# Mutating a minibinder against a human coronavirus 229E protease domain

The target is the peptidase C16 domain, a papain-like protease, of replicase polyprotein 1a from human coronavirus 229E. The site combines a helical surface, where hydrophobic and charged side chains sit together, with neighboring strands and loops.

Target sequence: VNSIFDIETVDVKHDVSPFEMPFEELNGLKILKQLDNNCWVNSVMLQIQLTGILDGDYAMQFFKMGRVAKMIERCYTAEQCIRGAMGDVGLCMYRLLKDLHTGFMVMDYKCSCTSGRLEESGAVLFCTPTKKAFPYGTCLNCNAPRMCTIRQLQGTIIFVQQKPEPVNPVSFVVKPVCSSIFRGAVSCGHYQTNIYSQNLCVDGFGVNKIQPWTNDALNTICIKDADYNAKVEISVTPIKNTVDTTPKEEFVV

Starting 65-residue minibinder: GSIRITDKQEARLYMEMLKDKAKKIEKKGNLSDGEKKAVEKIKKLYEALENGDTSVTVDQVYAVL

The predicted pose of the binder on its target:
């Protein structure tokens, strides 16, 4: 038995995966050190860790054991880009998570001609989990936006913002666990992650307190283990199409 | 609002959303006339974004999702 010769094949250990990246630990979280434009990967990985949304994924099992490369490779595969390129956190999160059904949202809506209830199930939704009414979809009969309010929100959902705006987390129906922030121009910006339970803003350069004056536009809003039910019917100010209704014969469905 | 989608990298997210929505509707089968029109609109928005048409807006995309 020549186990010593097996040791001499240590050269294979020098073939490091291009997805191997140095990281540090903070309060049980693995945080990639900044290199090669990996800030978006770092933010994706932090959000996955903080929500637990991919805990059943086999690559995440290796990640938890300190073998980060497989999960990082999942991110680059999802974005269809290579190390050194800047990926999009929202697209990556969507592609990683779109087949999961970790959460559920019920909305009441009104448009100019009808009212109803919408239900969405999944892991990624494209709206803000706000207490206020918001437009979501369009009524096919009247072509007015559906003005929705959240009735119920359950489970774990990543809300990806269509256009980040300054928002205050207090305005959400559930307190988020974390959010991604993007600062700067699309081609040359930087991602950071807010961790709300610790009041920290984290990236590969370090850890800071969340700065109140920034109220930065949140790229994502991550909610974990929600169990929200509206106790009071939330009034929606309807779009006043009745003022604009005329006897014209427009299309009807 | 009426914010135009002019950046090619940003357009990739909206294109993925549109594609997945169309697939979801088509997979139901037995589509109503309204659903058929919705799929047609989604595919037109997808093609416009793919071709770099800068007139497509965020509101237009979200209206069909």
């Amino acid at each position: 038995v020549n186990s010593i010769f097996d040791i001499e094949t240590v050269d294979v250990k020098h073939d490091v995966s291009p997805f191997e990246m140095p990281f540090e630990e903070l309060n049980g979280l693995k945080i990639l050190k900044q290199l090669d434009n990996n800030c978006w990967v770092n933010s994706v990985m932090l959000q996955i860790q903080l929500t637990g949304i991919l805990d059943g994924d086999y690559a995440m099992q290796f990640f938890k054991m300190g073998r980060v490369a497989k999960m990082i490779e999942r991110c680059y595969t999802a974005e269809q880009c290579i190390r050194g390129a800047m990926g999009d956190v929202g697209l990556c999160m969507y592609r990683l998570l779109k087949d999961l059904h970790t959460g559920f949202m019920v909305m009441d809506y009104k448009c100019s001609c009808t009212s109803g209830r919408l239900e969405e199930s999944g892991a990624v939704l494209f709206c803000t989990p706000t207490k206020k009414a918001f437009p979501y979809g369009t009524c096919l009969n009247c072509n007015a936006p559906r003005m929705c309010t959240i009735r119920q929100l359950q489970g774990t959902i990543i809300f990806v913002q269509q256009k980040p705006e300054p928002v205050n987390p207090v305005s959400f129906v559930v307190k988020p666990v974390c959010s991604s922030i993007f600062r700067g121009a699309v081609s040359c910006g930087h991602y950071q992650t807010n961790i709300y339970s610790q009041n920290l803003c984290v990236d590969g350069f370090g850890v800071n307190k969340i700065q109140p004056w920034t109220n930065d536009a949140l790229n994502t809003i991550c909610i974990k283990d929600a169990d929200y039910n509206a106790k009071v019917e939330i009034s929606v100010t309807p779009i006043k199409n009745t003022v604009d209704t005329t006897p014209k014969e427009e299309f009807v469905v | 609002g009426s914010i135009r989608i002019t950046d090619k990298q940003e357009a990739r997210l909206y294109m993925e959303m549109l594609k997945d929505k169309a697939k979801k509707i088509e997979k139901k089968g037995n589509l109503s006339d309204g659903e058929k029109k919705a799929v047609e609109k989604i595919k037109k928005l997808y093609e416009a974004l793919e071709n770099g048409d800068t007139s497509v807006t965020v509101d237009q995309v979200y209206a069909v999702l």

All structures and outcomes here come from computation, not measurement.

In the starting model, binder helix 1 lays L13 against target G90, L91 and F126, with M17 also on F126. Along the same helix, R12 pairs with target E79, E16 with R95 and K98, and D20 with K98. From helix 3, Y62 rests on target F126 and Q162. Mutations are always in the binder, and every residue numbered above 65 is the target's.

## 1. R12K/Y14F/M17I/Y62F

R12K/Y14F/M17I/Y62F probably impairs binding severely. The swaps look conservative, but lysine has less reach than arginine toward target E79, isoleucine puts a branched side chain beside F126, and both tyrosines lose their hydroxyls. The variant cannot be placed reliably on the target, so these are only possible causes.

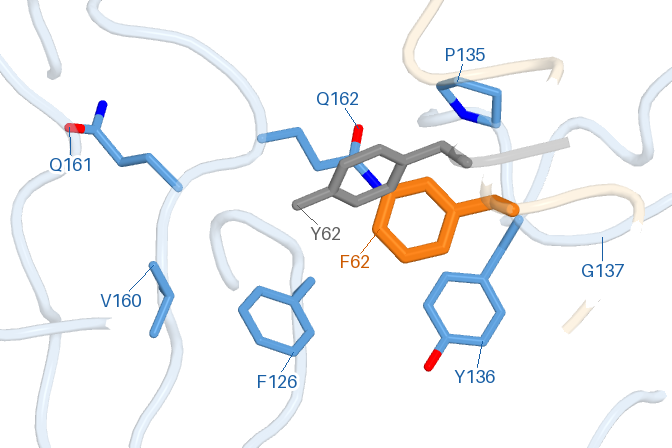
Y62F near target F126, P135 and Q162, with the old side chain gray, the new one orange and target residues blue. The close-ups each come from a single predicted structure, whose polar contacts are dashed; some don't hold up in repeat predictions, and the text doesn't count them.

## 2. L13F/G34N/Y62G/A63P

Applied to the starting binder, L13F/G34N/Y62G/A63P is predicted to be highly detrimental. No dependable pose emerges. Glycine removes the ring that lay on target F126 and Q162, proline may distort helix 3, and phenylalanine may crowd target G90 and L91. Binder G34 only grazed the target to begin with.

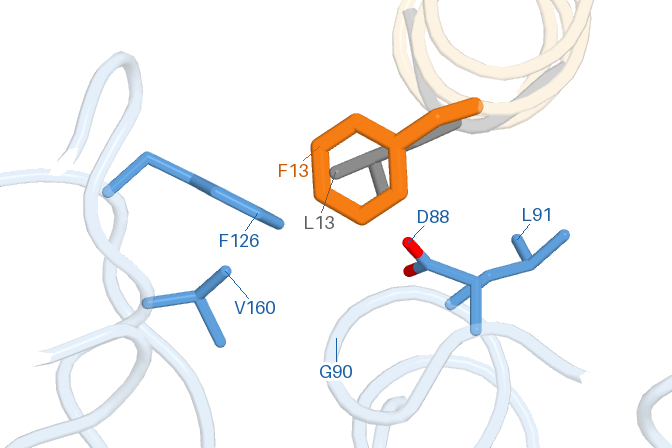
L13F near target G90, L91 and F126, with the variant laid onto the earlier design's pose.

## 3. D7N/K23E/K43E/Y46W

With D7N/K23E/K43E/Y46W, the binder ends up with far better predicted binding. The mutated residues' contacts don't explain it: positions 23, 43 and 46 have no lasting target contact before or after, and loop residue 7 goes from resting on target V186 to brushing V186 and D216.

Elsewhere, binder E10 gains packing against target L218 and D20 against K98, while V58 leaves Q162. Removing a negative charge near D216 might help, but no mutation can be credited alone. All four are carried forward in the best design so far.

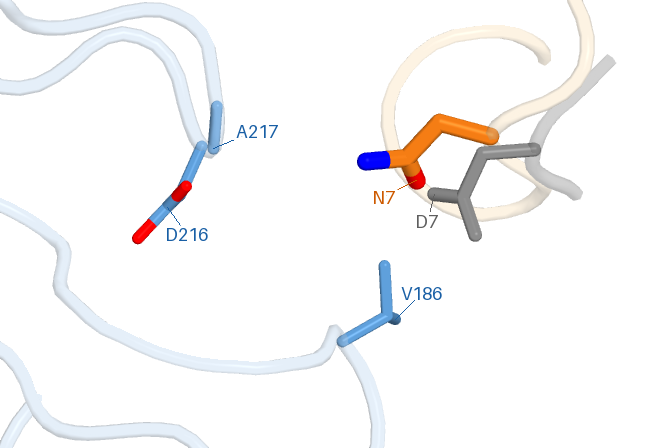
D7N near target V186, D216 and A217, with the old binder laid onto the new pose.

## 4. G1W/E10I/R12Y/D20S

G1W/E10I/R12Y/D20S leaves predicted affinity greatly diminished versus the best design so far. Tyrosine cannot replace the salt bridge from R12 to target E79, nor serine the one from D20 to K98. Losing two charge pairs along helix 1 may be why the model finds no convincing placement.

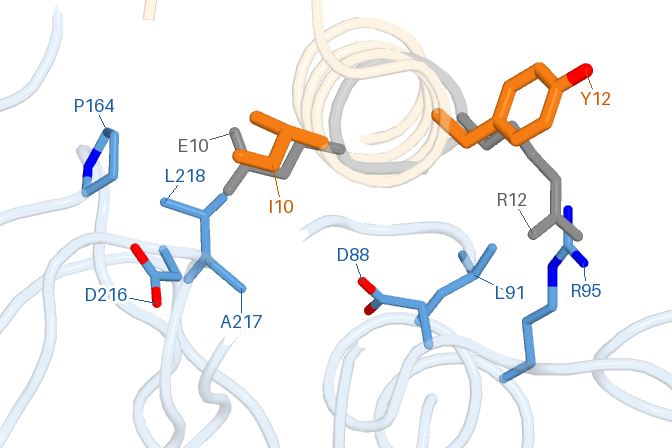
E10I and R12Y beside target L91, R95 and L218.

## 5. I3F/Y14H/Y62E

I3F/Y14H/Y62E probably weakens binding a great deal. Binder Y14 lay against target L218, and Y62 against F126 and Q162. A smaller polar ring and a carboxylate are plausibly poor substitutes on these largely nonpolar contacts, though the new pose is too uncertain to check.

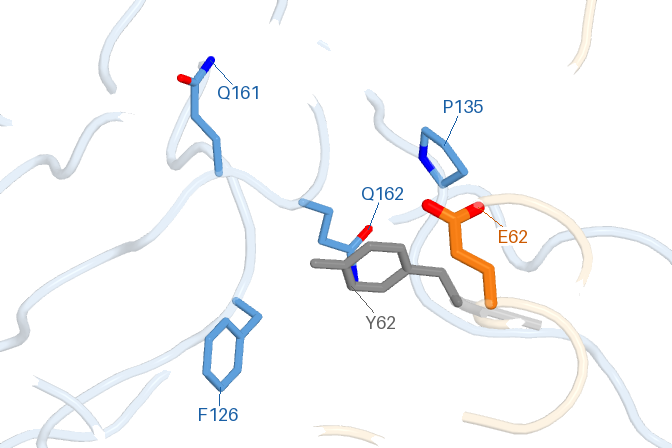
Y62E beside target F126, P135 and Q162.

## 6. Q9V/Y62I/A63V

Q9V/Y62I/A63V is predicted to be very harmful to binding. V9 keeps the contacts with target D88 and V186, and V63 keeps its backbone hydrogen bond to T138 while adding P145. I62, however, trades target F126 for P135, and binder D20 stops packing against K98. Those losses may outweigh the new hydrophobic contacts.

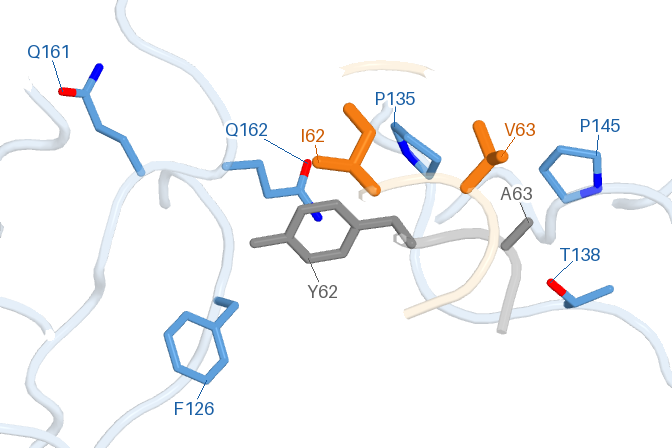
Y62I and A63V among target F126, P135, T138 and P145.

## 7. E10D/L13Q/V58A

As for E10D/L13Q/V58A, the binder is expected to bind far worse. L13 touched target G90, L91, Y94, F126 and L218, whereas glutamine keeps only G90 and L218. A polar amide in this hydrophobic patch is the likeliest problem, and binder D20 also loses its packing on K98. Meanwhile, D10 gains a hydrogen bond to the target L218 backbone but approaches negatively charged D88, and A58 settles against K163.

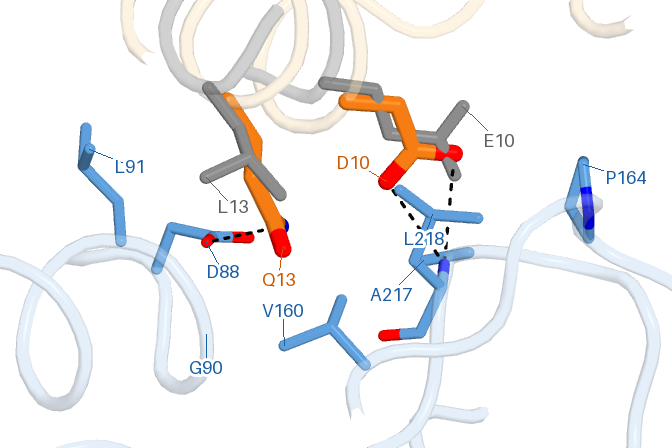
L13Q and E10D near target D88, G90, L91 and L218.

## 8. N7W/E10W/A63Q

After N7W/E10W/A63Q, modelled affinity is sharply reduced. Neither tryptophan finds a steady partner, so position 10 gives up target L218, and Q63 loses the backbone hydrogen bond to T138. The binder shifts, gaining a salt bridge from D59 to target K163 while Q9 leaves D88. The large rings may simply not fit the earlier arrangement.

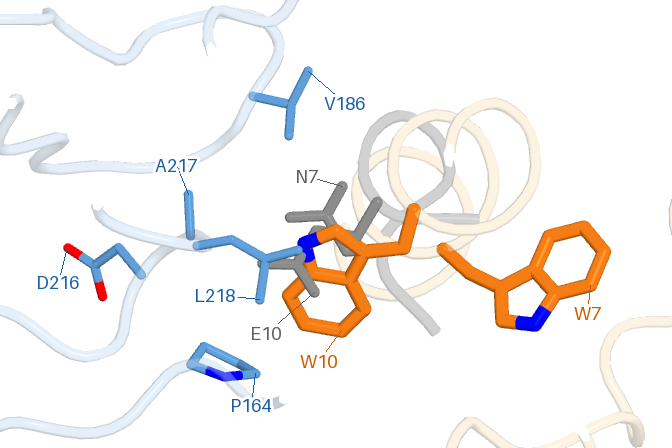
E10W and N7W near target V186, D216 and L218.

## 9. G1S/R12M/E16W

G1S/R12M/E16W probably impairs binding badly. R12 bonded to both the side chain and backbone of target E79, and E16 bridged R95 and K98. Methionine and tryptophan offer packing surface but no charge, which could explain the lack of a trustworthy pose.

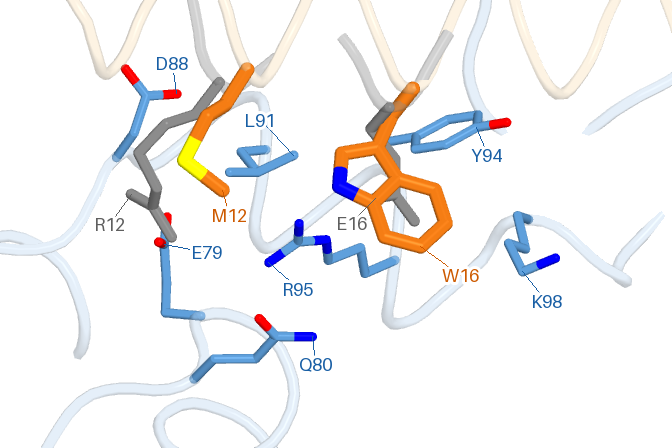
E16W and R12M facing target E79, L91, R95 and K98.

## 10. L13F/M17L/A22L

In this binder, L13F/M17L/A22L is predicted to be strongly detrimental. F13 reaches target V160 but loses Y94, L17 touches Y94 as well as F126, and position 22 stays off the interface. Binder D20 again loses its packing on K98. The patch remains covered, so the contacts explain little; its shape may matter as much as its hydrophobicity.

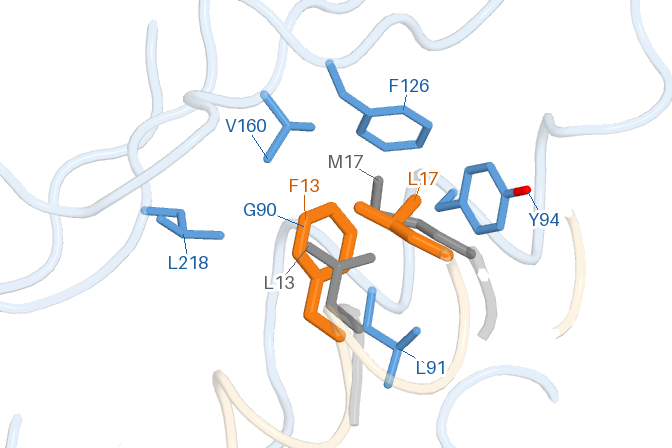
L13F and M17L against target Y94, F126 and V160.

## 11. Y14T/E16K/M17W/D20I

With Y14T/E16K/M17W/D20I, predicted binding ends up much worse. There is no reliable pose, but in the previous one K16 would face positively charged target R95 and K98. Isoleucine also cannot make D20's hydrogen bond to Y94 or its salt bridge, and tryptophan may crowd target F126.

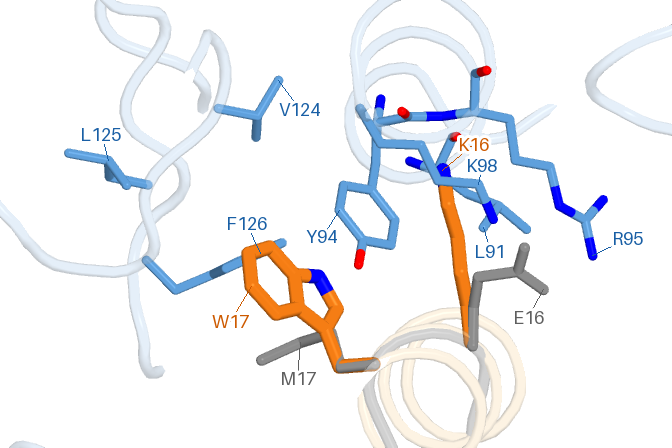
E16K and M17W near target R95, K98 and F126, with the variant laid onto the earlier design's pose.

## 12. N7F/E10H/D20T/A63K

N7F/E10H/D20T/A63K puts computed affinity far below that of the best design so far. F7 lies on target V186, H10 moves from L218 to A217, and T20 keeps the hydrogen bond to Y94 but loses K98.

The pose shifts, adding contacts with target L140, Q162 and P164 while separating binder L13 from Y94 and Y62 from F126, and breaking E16's salt bridge to K98. This looks like a poor trade of central contacts for peripheral ones.

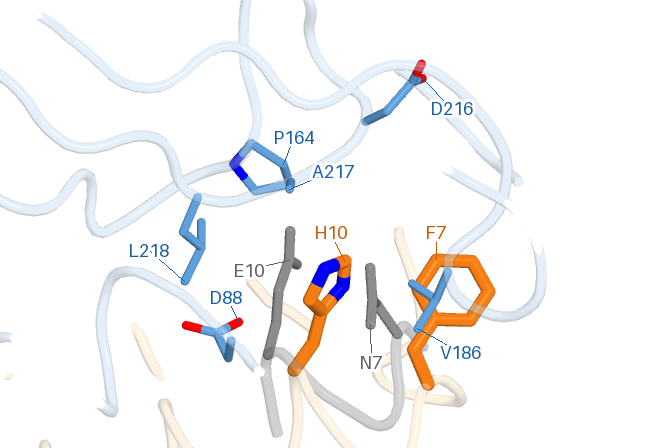
E10H and N7F beside target V186, A217 and L218.

## 13. Q9D/Y14D/Y62V/A63K

Q9D/Y14D/Y62V/A63K probably costs a large amount of binding. D9 loses target D88 and V186, perhaps repelled by D88. In a shifted pose, D14 swaps packing on target L218 for a hydrogen bond to Q162, and V62 loses F126 and only skims Q162. Binder E10 and D20 also lose their packing on L218 and K98, respectively.

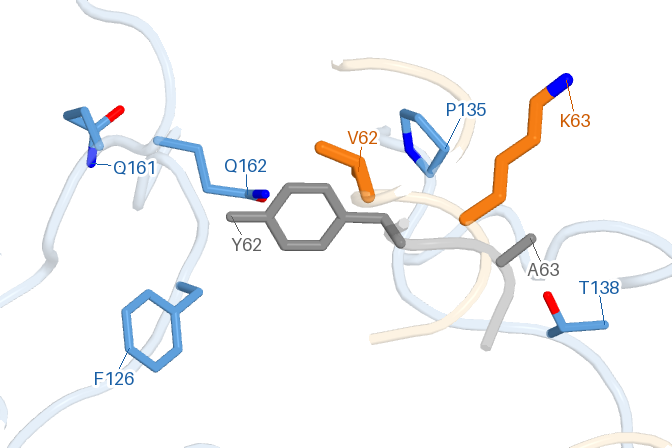
Y62V and A63K near target F126, T138 and Q162.

## 14. M17L/Y62L/L65S

M17L/Y62L/L65S is predicted to be detrimental, though less so than the earlier setbacks. L17 still touches target F126, and position 65 remains in light contact only. L62 keeps Q162 and gains a backbone hydrogen bond with G137, but loses F126. Leucine may be a partial stand-in for the aromatic ring.

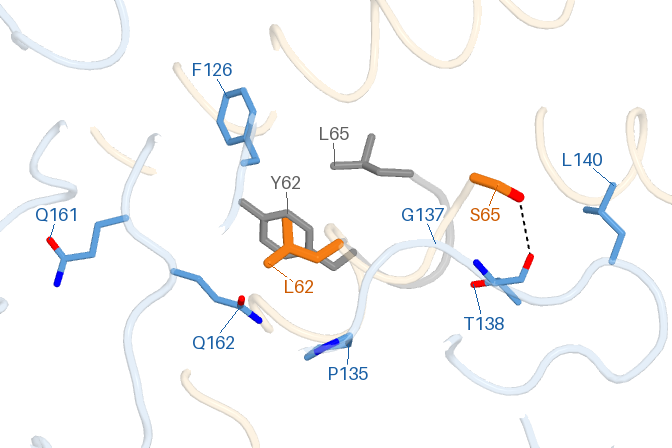
Y62L and L65S near target F126, G137, L140 and Q162.

## 15. I3E/N7A/L13F/Y62F

As for I3E/N7A/L13F/Y62F, the binder comes out far weaker in the prediction. I3 and N7 had only glancing contacts, so suspicion falls on the extra bulk at 13, beside target G90 and L91, and the missing hydroxyl at 62. Without a credible pose, that remains a guess.

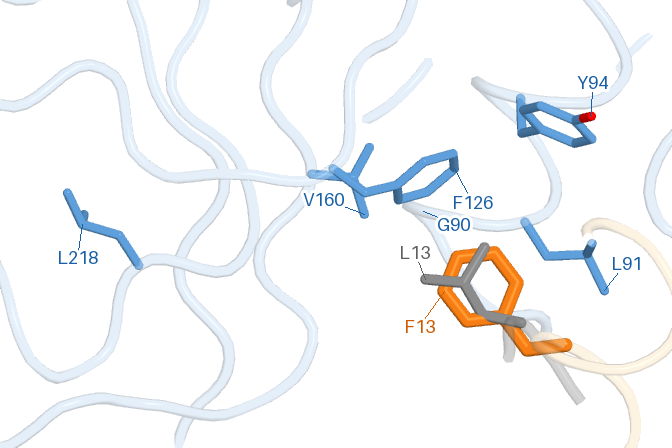
L13F among target G90, L91, Y94 and F126.

## 16. R12Y/L13M/E16Q

R12Y/L13M/E16Q leaves expected affinity greatly diminished. Glutamine has roughly glutamate's shape but cannot form salt bridges with target R95 and K98, and tyrosine gives up the one with E79. The complex is too uncertain to show whether methionine fills leucine's place.

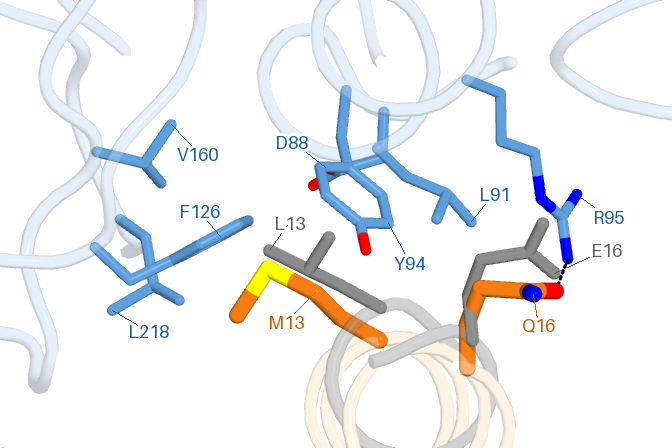
L13M and E16Q near target L91, Y94, R95 and F126.

## 17. R12S/E16R/A63M

R12S/E16R/A63M probably damages binding severely. Serine removes the positive partner of target E79, while arginine at 16 would bring a like charge up to R95 and K98. Again no clear binding mode appears, consistent with a need for matching charges along helix 1.

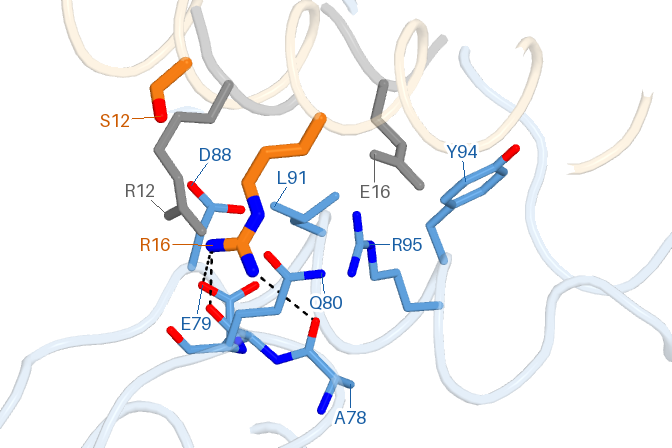
E16R and R12S facing target E79, L91 and R95.

## 18. E10D/M15R/D59W

Applied to the best design so far, E10D/M15R/D59W is predicted to be beneficial. D59 had no stable partner, whereas W59 lies against target P135 and P145, and proline rings generally suit aromatic faces. Binder Y62 also gains P135.

D10 keeps target L218, hydrogen bonds to its backbone, touches A217 and forms a salt bridge with K163, which may offset nearby D88. Position 15 stays out of contact. E10D also appears in variant 7, so it is no guarantee of improvement, and its share cannot be separated from that of D59W. All three mutations are kept.

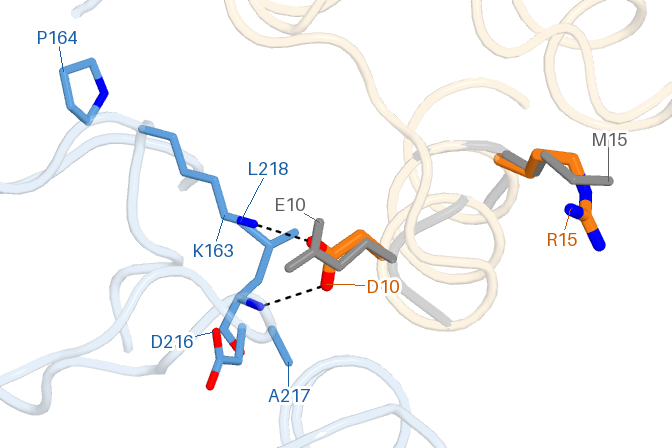
E10D and M15R, with target K163, A217 and L218.

## What this target wants from a binder

The best design overall is variant 18, which carries D7N/E10D/M15R/K23E/K43E/Y46W/D59W. Its interface is modelled with confidence, and it is predicted to bind far better than the start.

Final sequence: GSIRITNKQDARLYREMLKDKAEKIEKKGNLSDGEKKAVEKIEKLWEALENGDTSVTVWQVYAVL

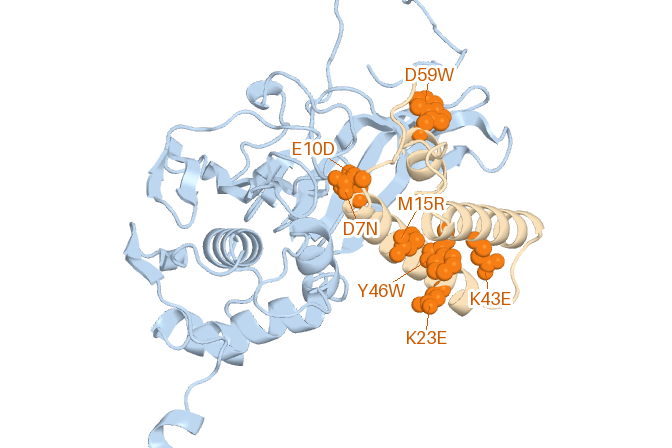
The final complex, with the target pale blue, the binder pale orange and side chains that differ from the start as orange spheres.

The predictions favor a helix 1 with a hydrophobic center and matched charges around it. That means leucine at 13 for the patch around target L91 and F126, methionine at 17 on F126 and tyrosine at 14 on L218. Around them go arginine at 12 for target E79, glutamate at 16 for R95 and K98, and aspartate at 20 for Y94 and K98. A short acid at 10 can link target K163 and the L218 backbone.

On helix 3, they favor tryptophan at 59 against target P135 and P145, tyrosine at 62 against P135 and Q162, and alanine at 63, whose backbone bonds to T138.

Since every mutation comes in a group, these preferences are inferences. The predictions argue most consistently against replacing R12, E16 or D20, putting a polar or aromatic residue at 13, replacing Y62, or gaining peripheral contacts at the expense of the central patch.